The target is a bacterial SnoaL-like domain-containing protein.

Target sequence: MKKVLVALFGLVAFYHAHVAADDFDYDAFVKAYYQAQVATQQPDATKEDLEHYLSFLTEDVGNQHFPNAPDDSREPDGKALMRKGMTHYLGGHTEYKAELMSYEVGYNAVVIKHKFSASGKRADGSEFSYAKTALDVLELEAGKVSVIRRYSK

Starting nanobody, numbered sequentially along the chain: QVQLVESGGGLVQTGDSLRLSCAASGRTFSTYVMGWFRQAPGKERELVAAISWNGGYTYYADFAKGRFTISRDNAKNMLYLRMSSLKPEDTAVYYCAANEFGAGITKRGSYEYWGQGTQVTVSS

Backbone model:
Amino acid sequence: MKKVLVALFGLVAFYHAHVAADDFDYDAFVKAYYQAQVATQQPDATKEDLEHYLSFLTEDVGNQHFPNAPDDSREPDGKALMRKGMTHYLGGHTEYKAELMSYEVGYNAVVIKHKFSASGKRADGSEFSYAKTALDVLELEAGKVSVIRRYSK
Amino acid sequence: QVQLVESGGGLVQTGDSLRLSCAASGRTFSTYVMGWFRQAPGKERELVAAISWNGGYTYYADFAKGRFTISRDNAKNMLYLRMSSLKPEDTAVYYCAANEFGAGITKRGSYEYWGQGTQVTVSS
Repeated sequence: MKKVLVALFGLVAFYHAHVAADDFDYDAFVKAYYQAQVATQQPDATKEDLEHYLSFLTEDVGNQHFPNAPDDSREPDGKALMRKGMTHYLGGHTEYKAELMSYEVGYNAVVIKHKFSASGKRADGSEFSYAKTALDVLELEAGKVSVIRRYSK
Repeated sequence: QVQLVESGGGLVQTGDSLRLSCAASGRTFSTYVMGWFRQAPGKERELVAAISWNGGYTYYADFAKGRFTISRDNAKNMLYLRMSSLKPEDTAVYYCAANEFGAGITKRGSYEYWGQGTQVTVSS
């Protein structure tokens, strides 16, 4: 079930650290994160929208998409690689619809179940469309996403 | 729904500093992208600065870079714009605005909620 906020008294140092960690607003984080991600997929998405989304990630973020991209390693250029890839596709959709279905949070982890559908045109002018349901599993480090694991069908 | 009220405008001299405040009502302030816009007489309303939900990302128009600082205090539901080295061309009505969905963060049309504005006048 949902985490329980525990007010800890300052009797031991690790209790004080636990109180500080419990200040993180996971519900606000999930809403802000997911909306920023969806913004990058819109037909009129801008580079500023992309930089806003990337600001949620550590510089060395791992980015896994199972099964075709199974590597979740954190590398020094992880965010830079994401920027390059996402910049290439920015504005490529003619339509993008998204729904956040449910999420679970706590212990520096976030699990988001969502679905999305998209259409657009490839560089050669051919059209595409798709619809997917996905589970995004996020690890957090100091309030930023350090690893993304996406599972979709 | 969000209601926004700006304050802190006034008449100042070239070179002065001024801090604008925006009080937000609404429990979802902490998830919104917030922006400051301005409108000078005879000109279109233009973005000054924008800030992400927790302050981790900021955007500044070219004229604001190095002189203006946007910030927020989510515990108090407050948005701020600190303006320094003010110039006569900064004379405008300044508006606080909220972008609930976080898309088009530099686009005026993506901001759904607006304050009434506060006048800033910078004299020579």

All structures and binding effects described here are computed estimates that only experiments could confirm.

The first round combines the nanobody mutations V33S, F101W and K107D, and the model expects binding to fall sharply. In the parent sequence, V33 of CDR1 grazes the target's H52, while F101 of CDR3 grazes its Q35. K107, also in CDR3, forms a salt bridge with the target's loop residue D44 and a hydrogen bond to its backbone. The variant has no reliable bound structure. An aspartate facing D44 could be repelled, but no single mutation can be blamed, and all are discarded.

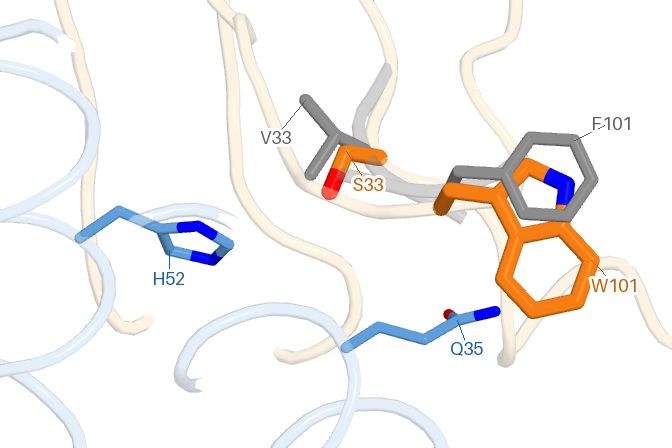
F101W and V33S laid onto the earlier design's pose near target Q35 and H52, with old side chains gray, new ones orange and target residues blue. Each close-up shows one of several predicted models, with close polar atoms joined by dashes; the description keeps to bonds found in a majority of the models.

Carrying F101K alone, the modelled complex appears far less stable than that of the parent sequence. The phenylalanine makes only glancing contact with the target's helical Q35, and with lysine the model cannot settle on a binding mode. So light a contact does not explain the loss. A hydrophobic residue may help organize CDR3, or a charge may be unwelcome here. F101 stays.

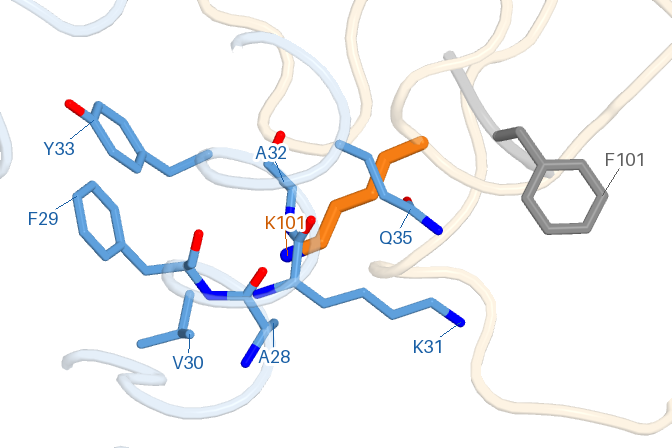
F101K laid onto the earlier design's pose, beside target residues including K31, A32 and Q35.

Should the binder carry V33D, its affinity for the target is predicted to fall steeply. Valine only brushes the target's H52, yet the aspartate variant cannot be placed with confidence. A carboxylate is costly to shield from water, which may be the problem if this position is enclosed on binding. V33 is retained.

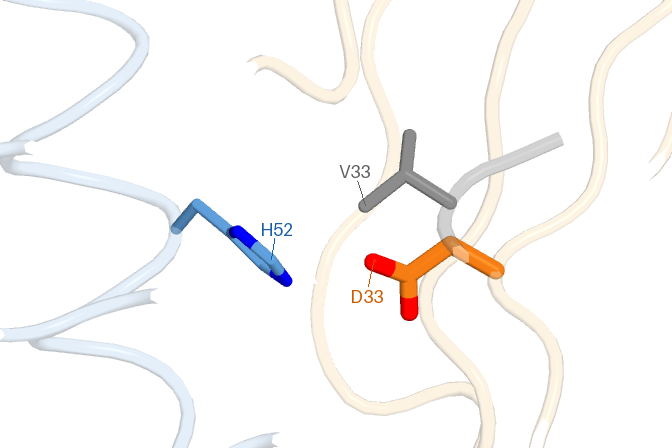
V33D beside the target's H52.

For G102S in CDR3, the model expects binding to rise. The glycine lies loosely against the target's A39, D49 and H52, whereas the serine packs against Q35. A small side chain plausibly takes up space that glycine leaves empty, and it may also restrain the loop. G102S joins the parent sequence.

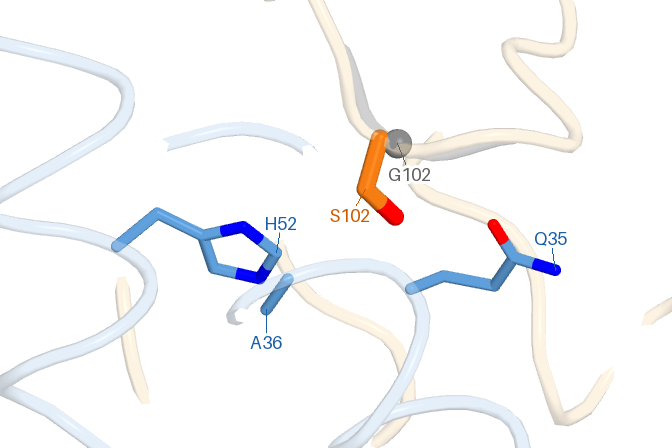
G102S with the target's Q35, A36 and H52.

With S102V at the same position, the predicted complex appears much less stable than the parent's. Serine's packing on the target's Q35 gives way to an uncertain arrangement of the two proteins. Valine is bulkier, branches close to the backbone and has no hydroxyl, so the result suggests a tight space beside the target helix. Serine is kept.

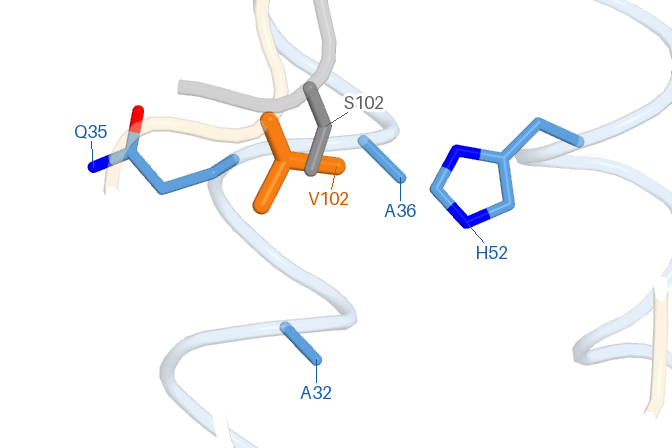
S102V with the target's A32, Q35, A36 and H52.

If the binder takes Y57T, Y59I and F101L together, its predicted affinity drops greatly. In the parent's CDR2, Y57 rests on the target's helical E51, H52 and S55, and Y59 rests on E48. F101 skims the target's Q35 and A39. No dependable complex emerges for the variant. Smaller, branched side chains may fail to cover the helix as the tyrosine rings do, though this round cannot separate the mutations. The set is dropped.

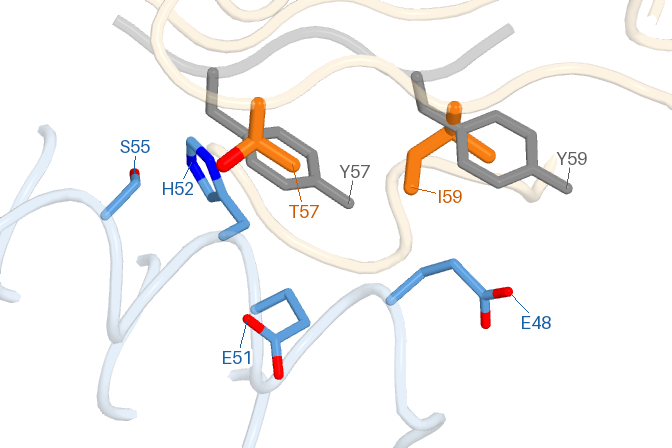
Y57T and Y59I facing the target's E48, E51, H52 and S55.

For E100P in CDR3, binding is expected to hold. Glutamate and proline alike make only marginal contact with the target's Q35. Removing a charge and constraining the backbone has little apparent effect, which suggests that the interface asks little of this side chain. With no clear gain, the parent sequence keeps E100.

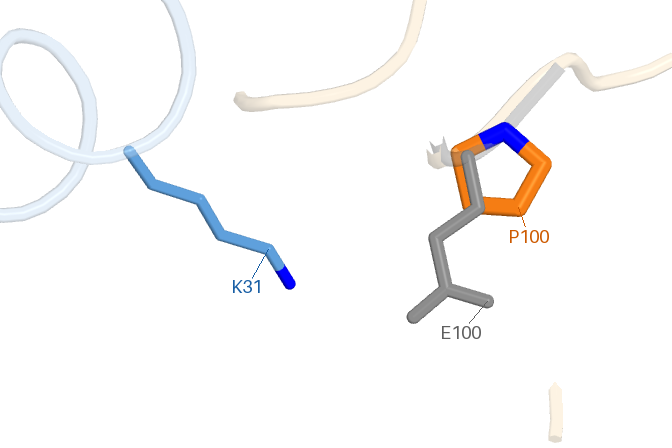
E100P near the target's K31.

Carrying Y32F in CDR1, the computed complex appears about as stable as the parent's. Neither ring makes a lasting contact with the target, so the tyrosine hydroxyl presumably has no interaction there to lose. The mutation is not carried forward.

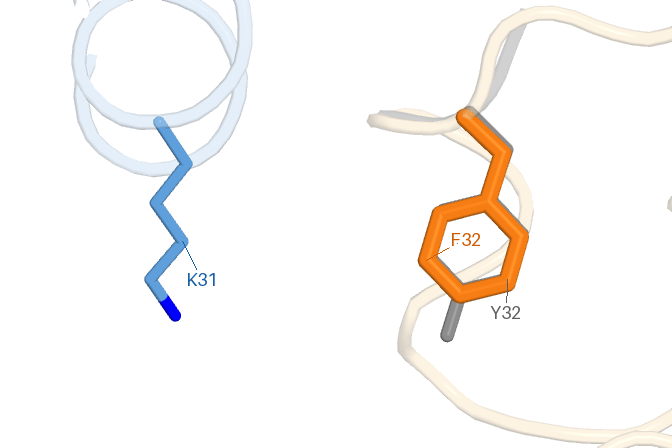
Y32F near the target's K31.

Should the binder carry Y59R, its affinity is predicted to fall a long way. The tyrosine lies against the target's E48, and although arginine could in principle pair with that glutamate, the model finds no convincing bound arrangement. The position may need a flat ring more than an opposite charge, a reading that also fits the earlier loss in the set containing Y59I. Y59 remains.

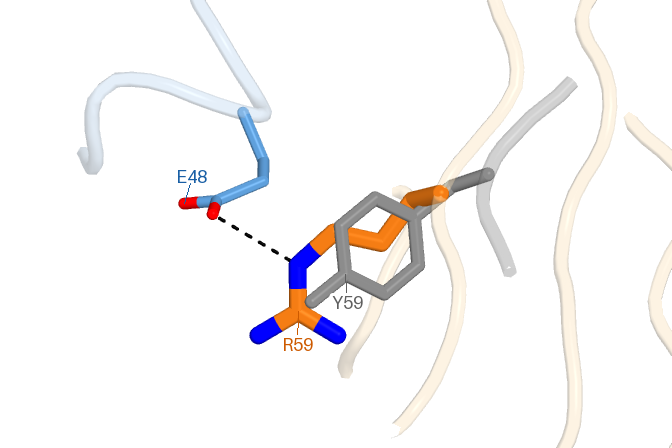
Y59R opposite the target's E48.

For T31S in CDR1, the model expects stronger binding. Threonine packs against the target's helical A28 and K31, while serine keeps only the contact with A28. The contacts alone do not account for the gain, although losing a methyl group may let the loop sit more comfortably against the helix. T31S enters the parent sequence.

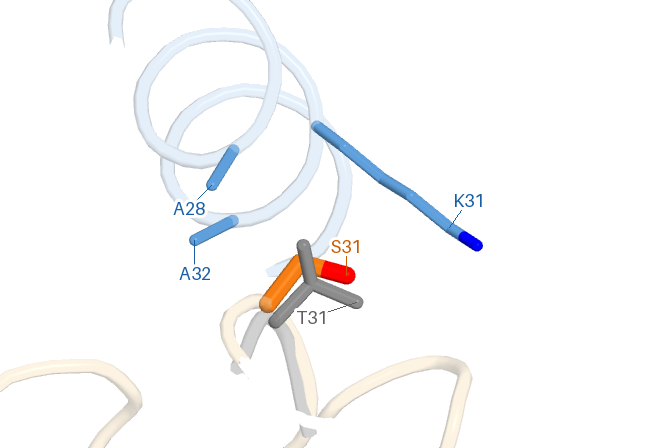
T31S with the target's A28, K31 and A32.

With I105N in CDR3, the modelled complex appears far less stable than the parent's. The isoleucine side chain lies against the target's E48 and H52, and its backbone forms a hydrogen bond with D49. The asparagine variant has no well-defined placement. Even charged and polar residues offer surfaces for nonpolar packing, and a polar amide probably covers these poorly, perhaps unsettling the backbone bond too. I105 is preserved.

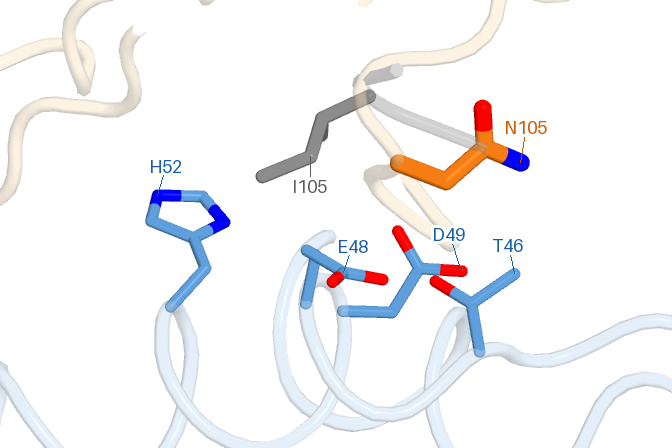
I105N laid onto the earlier design's pose, with the target's T46, E48, D49 and H52.

If the binder carries K107N, its predicted affinity holds roughly steady. Lysine's salt bridge and hydrogen bond to the target's D44 both disappear, and asparagine finds no persistent partner. These bonds therefore seem to contribute little overall, as can happen when water competes for an exposed ion pair. The parent sequence retains K107.

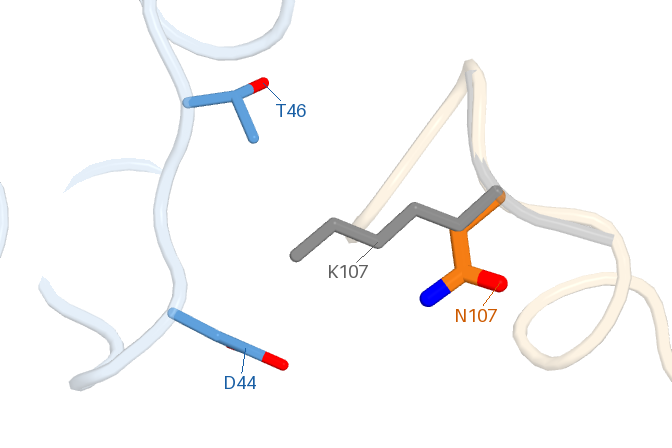
K107N near the target's D44 and T46.

For G56N, I105V and T106K together, the model expects binding to weaken greatly. In the parent, G56 of CDR2 just reaches the target's S55. In CDR3, I105 packs on the target's E48 and H52 and bonds through its backbone to D49, while T106 also leans on E48. The variant yields no trustworthy complex. Valine may be too short, asparagine may strain a backbone suited to glycine, or lysine may fit poorly despite the nearby acid. The cause remains unresolved, and none is adopted.

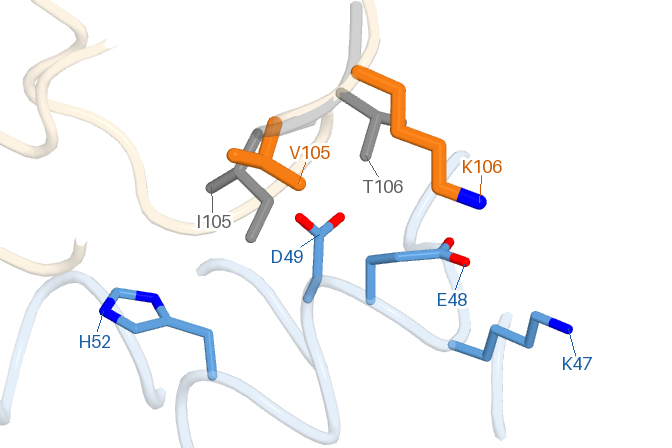
I105V and T106K laid onto the earlier design's pose, with the target's K47, E48, D49 and H52.

Carrying Y57F, F101L and S110R, the predicted complex appears more stable than the parent's. F57 covers the target's E51, H52 and S55 just as tyrosine does, so the hydroxyl looks dispensable. L101 still grazes the target's Q35 but no longer A39, and the binder's S102 loses its packing on Q35. In CDR3, R110 forms a salt bridge with the target's D44, where serine had no steady contact.

The new bridge may help, but no variant isolates it, and K107N cautions against assuming that a bridge to D44 matters much. Leucine's acceptance at 101 also hints that the earlier loss with Y57T, Y59I and F101L arose in CDR2. All three mutations pass into the parent sequence.

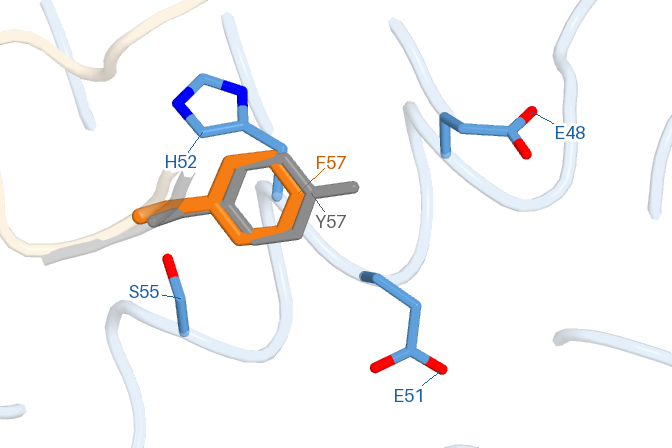
Y57F against the target's E48, E51, H52 and S55.

Should the binder carry S102R, its affinity is expected to fall sharply. The serine now sits in light contact with the target's Q35, A39, D49 and H52, and arginine leaves the bound structure unresolved despite the nearby aspartate. Together with the valine result, this suggests room for only a very small side chain. S102 stays.

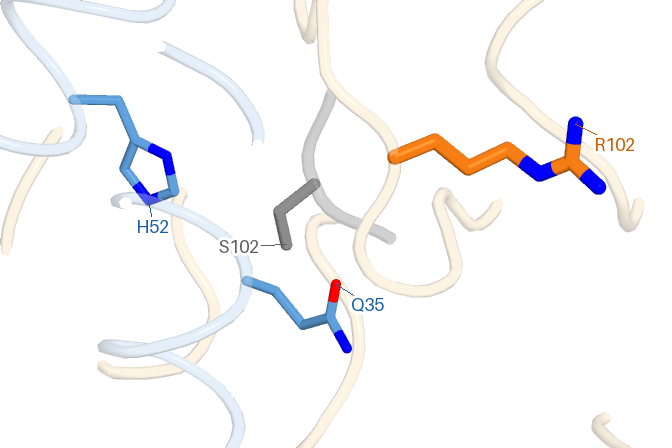
S102R laid onto the earlier design's pose, with the target's Q35 and H52.

The best design overall carries T31S, Y57F, F101L, G102S and S110R. It is predicted to bind far better than the starting nanobody, and its interface is modelled with confidence.

Its sequence is: QVQLVESGGGLVQTGDSLRLSCAASGRTFSSYVMGWFRQAPGKERELVAAISWNGGFTYYADFAKGRFTISRDNAKNMLYLRMSSLKPEDTAVYYCAANELSAGITKRGRYEYWGQGTQVTVSS

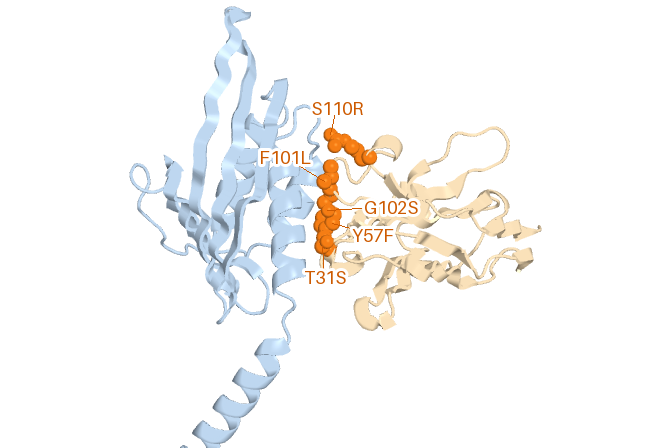
The whole final complex, with the target pale blue, the binder pale orange and the side chains that differ from the start as orange spheres.

The predictions favor a binder that covers this target's helices with aromatic and nonpolar side chains. The binder's W53, never mutated here, rests on the target's F24, A28, F29, A32 and F56. A ring at binder position 57, either phenylalanine or tyrosine, covers the target's E51, H52 and S55, and tyrosine at 59 lies on E48. In CDR3, I105 packs on the target's E48 and H52, while the backbones of G104 and I105 form hydrogen bonds with D49. The binder's A103 and T106 add packing on the target's A39 and E48, respectively.

Around this core, the model prefers serine at binder positions 31 and 102, keeps valine at 33, and accepts phenylalanine or leucine at 101. The binder's K107 and R110 both pair with the target's D44, although the lysine appears replaceable and the arginine's separate worth is unknown. Binder positions 32 and 100 tolerate the substitutions tried.

The predictions argue against valine or arginine at 102, asparagine at 105, and the charges tried at 33, 59 and 101. Although the site is rich in acidic residues, a nearby opposite charge is not enough to justify a mutation: close fit appears to come first.